# Fitting an antibody Fv to a bacterial DUF2442 protein

This site on a bacterial DUF2442 domain-containing protein mixes acidic side chains with aromatic and aliphatic ones, spread over helices, strands and loops. A binder has to cover the greasy surface while compensating any carboxylate that it takes out of water.

Target sequence: MYWDVKVVRPQPDYTLYVELENGQKGLFDMKPYLDHGIFRELRDTAYFARVDILFGAVTWPNGQDVAPETLLAELKQPA

Starting Fv: VH: EVQLLESGGGLVQPGGSLRLSCAASGFTFSDYYMAWVRQAPGKGLEWVSLLSRKGDSAYYADSVKGRFTISRDNSKNTLFLQMNRLRVEDTAVYFCVRRIHLLSGTLELWGRGTLVTVSS VL: DIQMTQSPSTLSASVGDRVTMTCRASQTILKSLAWYQQKPGKAPKLLIYQASNLQSGIPSRFSGSGSGTEFTLTISSLQPDDVATYYCQQALGPRTFGLGTKVEIK

In silico complex, binder last:
């Protein structure tokens, strides 16, 4: 899918560097979500670093995910 | 009370067009990704389309791509589905659906549906 | 494409029985699976999200388990109100649904 995530890399301060199959790339800030439900587990920086890609979505081993349409719509382009 | 209410369904001939509306109330509509899901009579559920919070990013199932257009008007709390070049196989109940208010793609709140019948 | 396979297609049980149905994904989806209940003539209702999290307002007799490719929805004590078709859905990619399990009372 053109909106599938191709690259994800954890960055400092709970930020993700992301590249999409459509050539868009940028940063996504996870901090606003760290108080909510299963995303609280991401506060552990060692766990946060275990981010991966599955079927074009950003995932963590315990079932946290970021849907690719969220990233497509909300990535902030690098300055 | 949180509600999604679809309208605009009806009988239409093959090749025709129809526009569905979904009125949202009881929540901050502009905070949510929205979707359309359909169910042919006696059949299972089929995802149709998805739209970002601002309405600037849309995705379609292959079966409707190029024929259907999803859109929203956040000032009126309304989601739309413009359906063109309708086929008999598009006959279904169409549900307006709100995606969960998280990062994930789970479909949380469903409207009552509106019936679209494509028949000569 | 992720294919979602539900079994059985129809399940008959008595009131009070423990009822179990399965959903299999063609490839791992970790825990990104939802379960829906649909009664005849009604809209689907979300029961379980992320494989095992009970949605607010759903009775505690419903539970979900599994990860990877195999997932289970359990009703610990079947009630007449639970007669419905149950759908699983993978929530990662293009939102693929299973074909459903219809639950009936004997």
């Amino acid at each position: 899918m053109y909106w599938d995530v191709k690259v994800v890399r954890p960055q400092p301060d709970y930020t993700l560097y992301v590249e999409l199959e459509n050539g868009q790339k940028g940063l996504f800030d996870m901090k606003p979500y760290l108080d909510h439900g299963i995303f609280r587990e991401l506060r552990d920086t060692a766990y946060f670093a275990r981010v991966d890609i599955l079927f074009g979505a950003v995932t963590w081993p315990n079932g946290q995910d970021v849907a690719p349409e969220t990233l497509l719509a909300e990535l902030k382009q690098p300055a | 009370e949180v509600q999604l209410l679809e309208s605009g369904g009806g009988l239409v001939q093959p090749g025709g067009s129809l526009r569905l509306s979904c009125a949202a109330s009881g929540f901050t509509f502009s905070d949510y990704y929205m979707a359309w899901v359909r169910q042919a009579p006696g059949k299972g559920l089929e995802w149709v389309s998805l739209l970002s919070r601002k309405g600037d990013s849309a995705y379609y199932a292959d079966s409707v791509k190029g024929r259907f257009t999803i859109s929203r008007d956040n000032s009126k709390n309304t989601l739309f589905l413009q359906m063109n070049r309708l086929r008999v196989e598009d006959t279904a109940v169409y549900f307006c659906v709100r995606r969960i208010h998280l990062l994930s793609g789970t479909l949380e709140l469903w409207g009552r549906g509106t019936l679209v019948t494509v028949s000569s | 494409d992720i294919q979602m396979t539900q079994s059985p297609s129809t399940l008959s049980a008595s009131v009070g029985d423990r009822v179990t149905m399965t959903c299999r994904a063609s490839q791992t989806i970790l825990k990104s699976l939802a379960w829906y209940q649909q009664k005849p003539g009604k809209a689907p209702k979300l029961l379980i999200y992320q494989a095992s999290n009970l949605q607010s307002g759903i009775p505690s007799r419903f539970s979900g388990s599994g990860s990877g490719t195999e997932f289970t929805l359990t009703i610990s004590s079947l009630q007449p109100d639970d007669v419905a078709t149950y759908y699983c859905q993978q929530a990662l990619g293009p939102r693929t649904f299973g074909l459903g399990t219809k639950v009936e009372i004997k």

HC and LC denote the binder's heavy and light chains, numbered sequentially along each chain rather than by an antibody scheme. Every structure and outcome here is a computed view of the interface, not a laboratory measurement. Each round mutates the best design so far, called the reference, and is compared with it.

## Round 1: HC Y33N + S52Y + Y59F

For HC Y33N + S52Y + Y59F, the computed binding is much tighter. In CDR-H1, HC Tyr33 lies across target Glu69, Thr70 and Ala73, hydrogen bonding to Glu74 and the Glu69 backbone. The shorter Asn33 bonds to target Glu69 and Thr70. In CDR-H2, where Ser52 only grazes target Ala73, Tyr52 takes over the old tyrosine's surface and its bond to Glu74. HC Phe59 keeps Tyr59's contact with target Trp3 and adds Tyr2, Pro68, Glu69 and Leu72.

The salt bridge from HC Arg53 to target Glu74 goes, as do hydrogen bonds from HC Arg99 and Leu103 to target Thr70. Broader aromatic packing probably outweighs these losses, though no single mutation can take the credit. The triple mutant becomes the reference.

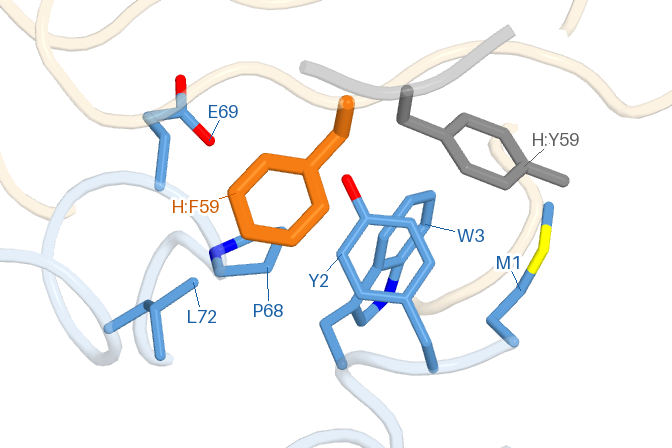
HC Y59F, with the old side chain in gray, the new one in orange, and target residues including Tyr2, Trp3, Pro68 and Leu72 in blue. The close-ups each come from a single predicted structure, whose polar contacts are dashed; the text follows the consensus of the predictions, so the two can differ.

## Round 2: HC L103Y

Adding HC L103Y should make binding weaker. Leu103, in CDR-H3, sits among target Phe28, Met30, Tyr33, Phe39, Val66 and Thr70, with a main-chain hydrogen bond to the Ala67 backbone. Tyrosine lies against target Ile38 and Phe39 instead and loses that bond. The ring seems to fit this largely hydrophobic pocket poorly, and leucine stays.

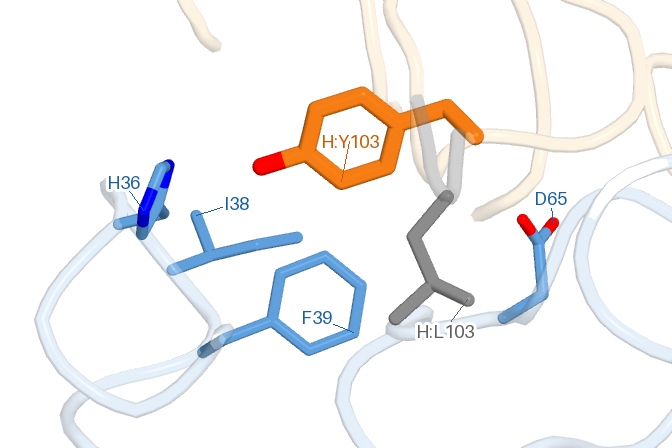
HC L103Y near target His36, Ile38, Phe39 and Asp65, with the old binder superposed on the new pose.

## Round 3: HC L103K

After HC L103K, the predicted affinity is much lower. Lysine preserves the backbone bond to target Ala67 and still meets Tyr33 and Thr70, but gives up Phe28, Met30, Phe39 and Val66. The likely costs are lost packing and a charge brought into nonpolar surroundings. The reference is unchanged.

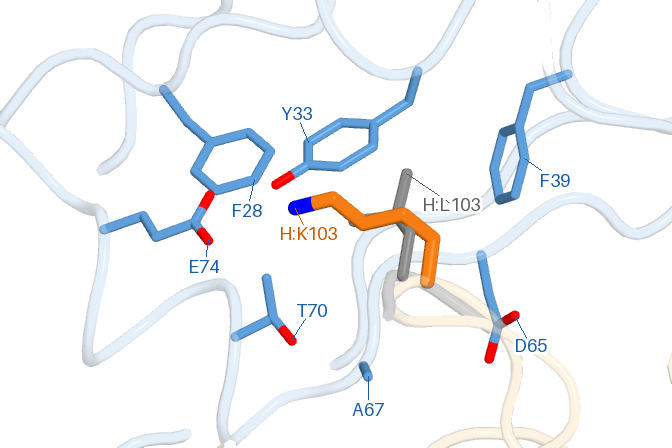
HC L103K with target Phe28, Tyr33, Phe39, Ala67 and Thr70.

## Round 4: HC S104I

HC S104I is computed to tighten binding. Ser104 only brushes target Asp65 and Ala67, whereas isoleucine rests against the ring of target Phe39. This plausibly extends the hydrophobic patch around HC Leu103. Ile104 is carried forward.

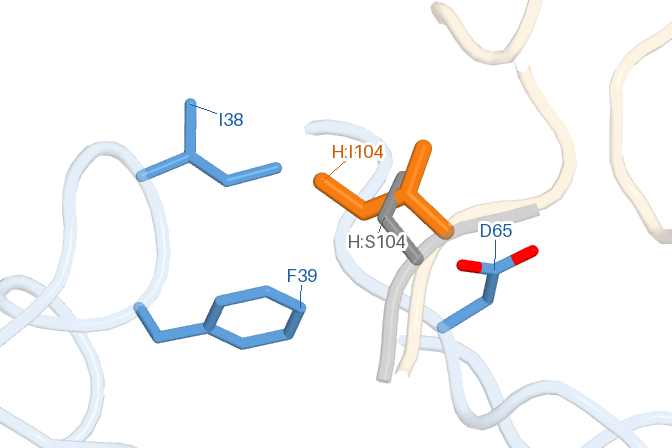
HC S104I beside target Ile38, Phe39 and Asp65.

## Round 5: LC T28N

Introducing LC T28N should leave binding about the same. Thr28 in CDR-L1 leans on target Leu54, while the more polar asparagine only skims Leu54 and Phe55. LC Leu30 also loses touch with target Pro61. These contacts appear to matter little, and the reference keeps threonine.

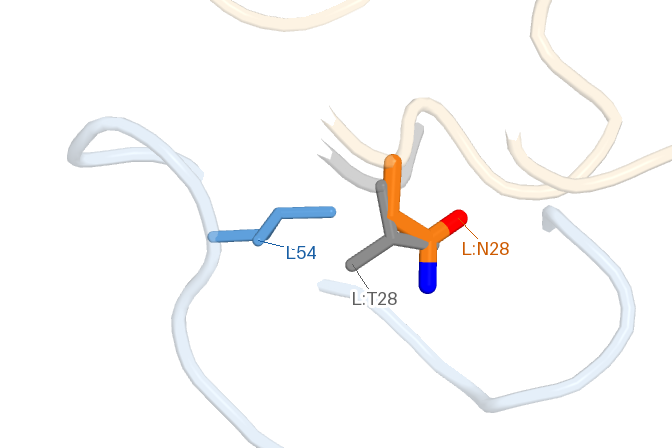
LC T28N next to target Leu54.

## Round 6: HC Y52L

With HC Y52L, the expected affinity is far lower. Tyr52 covers target Glu69, Thr70, Ala73 and Glu74 and hydrogen bonds to the last of these. Leucine has neither the flat ring nor the hydroxyl, which may account for the drop, but its modelled placement is too uncertain to read contacts from. Tyrosine is retained.

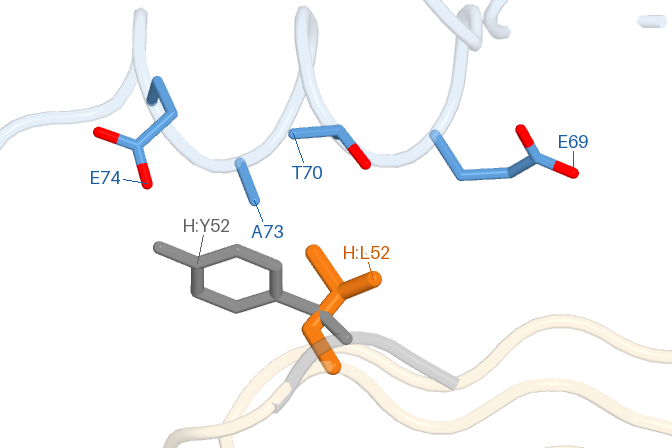
HC Y52L with target Glu69, Thr70, Ala73 and Glu74.

## Round 7: HC S57V

The computed result for HC S57V is tighter binding. Ser57 in CDR-H2 touches target Glu69 and Ala73 and hydrogen bonds to the Glu69 backbone. Valine forfeits the bond, keeps both neighbours and reaches target Leu72. Covering this nonpolar part of the helix is apparently worth more than a bond that water could also supply. LC Leu30 loses its contact with target Pro61 along the way. Val57 joins the reference.

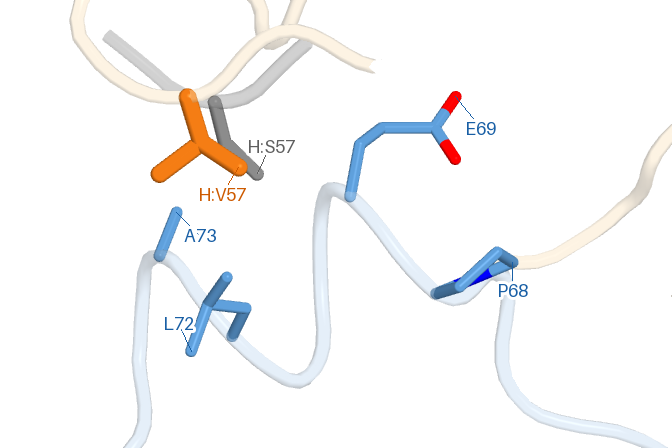
HC S57V against target Pro68, Glu69, Leu72 and Ala73.

## Round 8: HC L102F + LC L92Y + LC P94K

Adding HC L102F + LC L92Y + LC P94K should make binding much weaker. HC Phe102 behaves like the leucine, touching target Tyr33 and bonding through its backbone to Thr70. In CDR-L3, Tyr92 keeps target Leu54, Thr59 and Asp65 but trades Ala57 for Phe55. LC position 94 stays marginal, with proline near target Phe55 and lysine near Met1.

Elsewhere, the LC gains contacts at target Asn62 and the Gly63 backbone, while HC Trp47, HC His101 and LC Leu30 part from target Trp3, Phe39 and Gly63, respectively. The larger rings may shift how the Fv sits, but the effects cannot be separated. None of these mutations is kept.

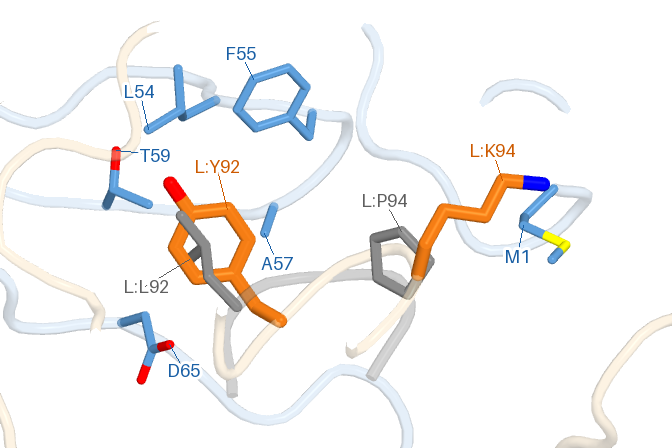
LC L92Y + P94K with target Met1, Leu54, Phe55, Ala57, Thr59 and Asp65.

## Round 9: LC S32R

After LC S32R, the modelled affinity is lower. Ser32 makes only glancing contact with target Gly63 and Asp65, while arginine presses against both and hydrogen bonds to Thr59. However, LC Leu30 loses target Gly63 and LC Leu92 loses target Thr59. The long side chain may be crowding out its neighbours, and it forms no salt bridge with target Asp65 in return. Serine stays.

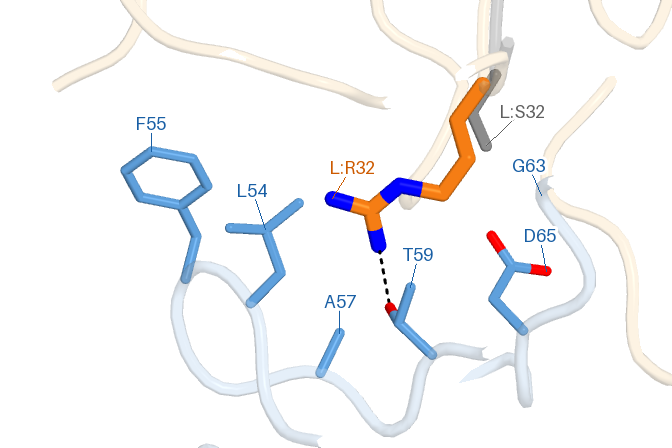
LC S32R near target Thr59, Gly63 and Asp65.

## Round 10: HC L103P

For HC L103P, the computed binding is much weaker. Proline retains target Tyr33, Phe39 and Val66 and the backbone bond to Ala67, losing only Thr70. The adjacent residues change more: HC His101 leaves target His36 and Phe39, and HC Leu102 moves from target Tyr33 to His36. Proline's constrained backbone probably distorts CDR-H3, so being nonpolar seems insufficient here. The reference stands.

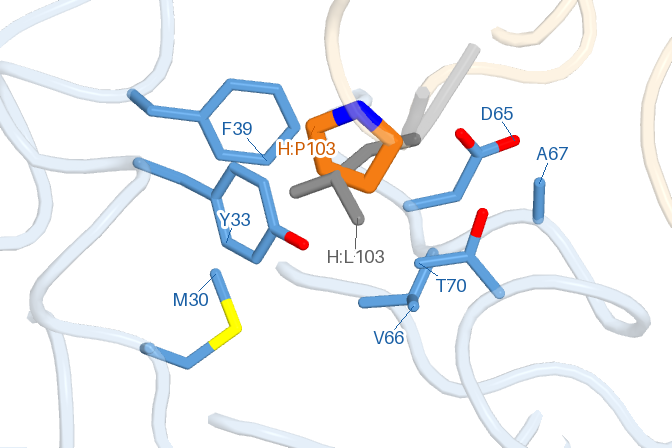
HC L103P among target Tyr33, Phe39, Val66, Ala67 and Thr70.

## Round 11: HC L103H

Putting HC L103H into the binder should weaken binding greatly. Like tyrosine, histidine ends up against target Ile38 and Phe39, without leucine's bond to Ala67. HC Leu102 takes over that bond and meets target Phe39 and Val66, giving up its own bond to Thr70, while HC His101 loses target His36 and Phe39. The loop appears to slip by a residue, as though the pocket takes a leucine in preference to a polar ring. The mutation is dropped.

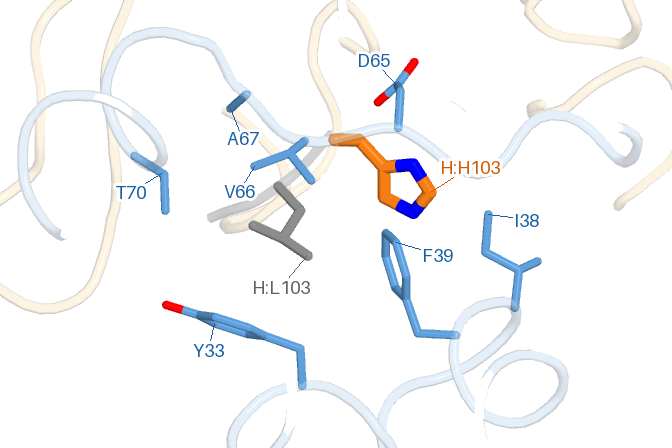
HC L103H with target Tyr33, Ile38, Phe39, Val66 and Ala67.

## Round 12: HC L50I + HC I100L + LC G93R

After HC L50I + HC I100L + LC G93R, the predicted affinity is about the same. Either isomer at HC 50 touches target Glu69, and neither at HC 100 engages the target consistently. LC Gly93 scarcely reaches target Phe55 and Ala57, whereas Arg93 forms a salt bridge with target Asp4 and a hydrogen bond to the Phe55 backbone.

The new bonds may be offset by desolvation, or by LC Leu30 and Leu92 releasing target Gly63 and Thr59. Opposing effects among the mutations are also possible. The reference does not change.

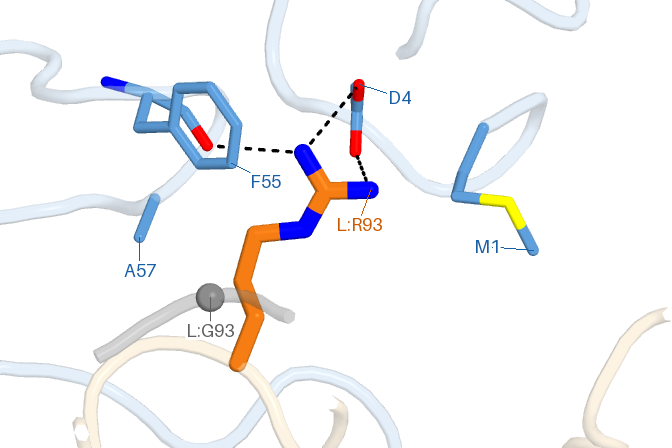
LC G93R with target Met1, Asp4, Phe55 and Ala57.

## Round 13: HC Y52T + F59Y + R99E

HC Y52T + F59Y + R99E is computed to bind far more weakly. HC Thr52 keeps target Glu69 and Ala73 but loses Thr70 and Glu74. HC Tyr59 holds target Tyr2 and Trp3 but withdraws from Pro68, Glu69 and Leu72. HC Glu99 replaces arginine's salt bridge to target Glu69 with a nearby negative charge, and HC Asn33 loses its hold on Glu69 too.

Repulsion and thinner packing could both contribute, in unknown shares, and the restored salt bridge from HC Arg53 to target Glu74 does not rescue the design. All three mutations are discarded.

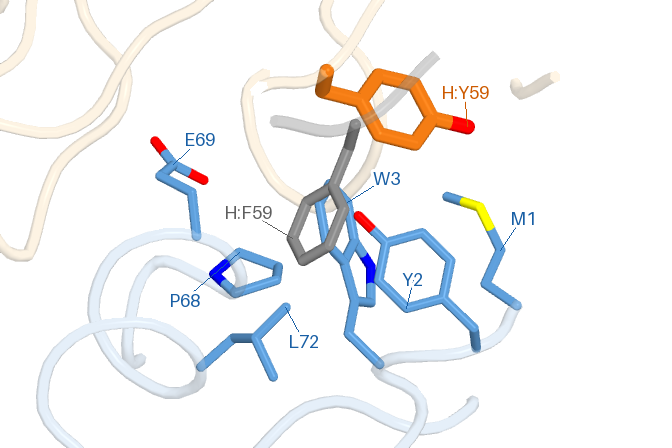
HC F59Y beside target Tyr2, Trp3, Pro68, Glu69 and Leu72.

## Round 14: HC Y52M

Adding HC Y52M should make binding much weaker. Methionine is flexible and hydrophobic, but it cannot reproduce tyrosine's flat face on the target helix or donate a hydrogen bond to target Glu74. As with leucine, the model cannot place it reliably, so this explanation rests on chemistry alone. HC Tyr52 remains.

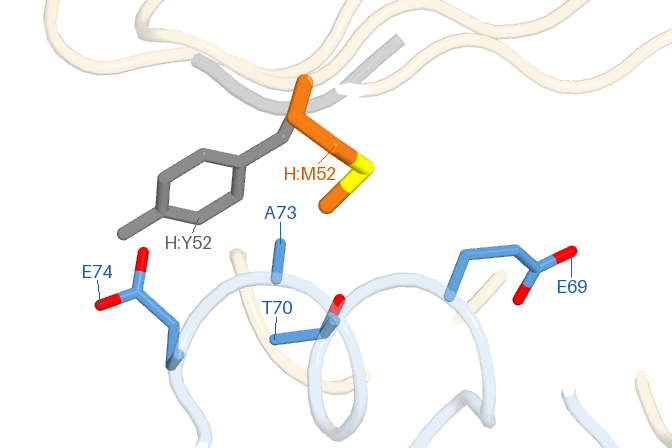
HC Y52M with target Glu69, Thr70, Ala73 and Glu74.

## Round 15: LC S32Y

With LC S32Y, the expected affinity is lower. Where serine hardly meets the target, tyrosine contacts Thr59, Gly63, Gln64 and Asp65 and hydrogen bonds to the target backbone at Trp60, Gly63 and Gln64. These richer contacts do not explain the decline. As with arginine, LC Leu30 loses target Gly63, which hints that bulk here has a cost. The reference keeps serine.

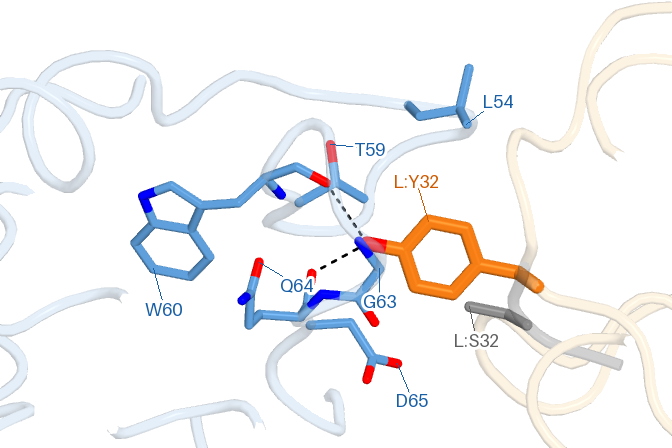
LC S32Y against target Thr59, Trp60, Gly63, Gln64 and Asp65.

## Round 16: HC L102D + LC Q27W + LC T28M

For HC L102D + LC Q27W + LC T28M, the computed binding is much weaker. HC Asp102 keeps the backbone bond to target Thr70 but loses leucine's contact with target Tyr33. LC Trp27 lies on target Phe55 as glutamine does, and LC Met28 exchanges threonine's contact with target Leu54 for a light touch on Leu54 and Phe55. HC Arg53 regains its salt bridge to target Glu74.

A carboxylate in place of leucine, facing an already acidic target, is a plausible liability, although it is not tested alone. These mutations are not carried forward.

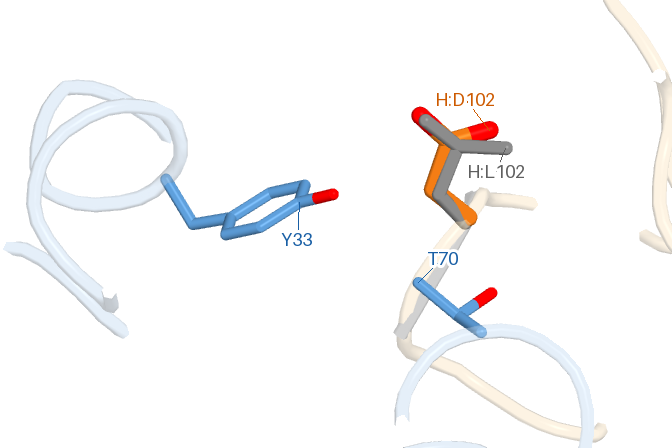
HC L102D near target Tyr33 and Thr70.

## What this target wants from a binder

The best design is the reference from round 7, carrying HC Y33N + S52Y + S57V + Y59F + S104I with the original LC. Its interface is modelled with confidence, and it is predicted to bind far more tightly than the starting Fv.

Final Fv: VH: EVQLLESGGGLVQPGGSLRLSCAASGFTFSDYNMAWVRQAPGKGLEWVSLLYRKGDVAFYADSVKGRFTISRDNSKNTLFLQMNRLRVEDTAVYFCVRRIHLLIGTLELWGRGTLVTVSS VL: DIQMTQSPSTLSASVGDRVTMTCRASQTILKSLAWYQQKPGKAPKLLIYQASNLQSGIPSRFSGSGSGTEFTLTISSLQPDDVATYYCQQALGPRTFGLGTKVEIK

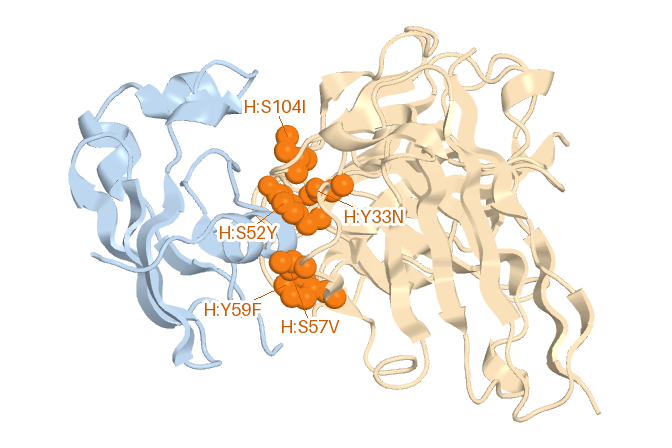
The final complex, with the target in pale blue, the binder in pale orange and the side chains that differ from the start as orange spheres.

The predictions favor an interface anchored by the HC in two places. In CDR-H3, Leu103 fills the pocket formed by target Tyr33, Phe39 and Val66 and bonds to the Ala67 backbone, with a hydrophobic HC Ile104 alongside. Along the target helix from Pro68 to Glu74, HC Tyr52 supplies a ring and a hydroxyl, and HC Val57 a small nonpolar side chain. HC Phe59 links that helix to target Tyr2 and Trp3, while HC Asn33 and Arg99 give target Glu69 a hydrogen bond and a countercharge, though none of these three is tested alone.

On the LC, the favored design covers target Leu54 with Leu30 and Leu92 and keeps position 32 small. The predictions argue against aromatic rings, lysine or proline at HC 103, nonaromatic replacements at HC 52 and bulk at LC 32. More tentatively, they also argue against acidic residues at HC 99 and 102.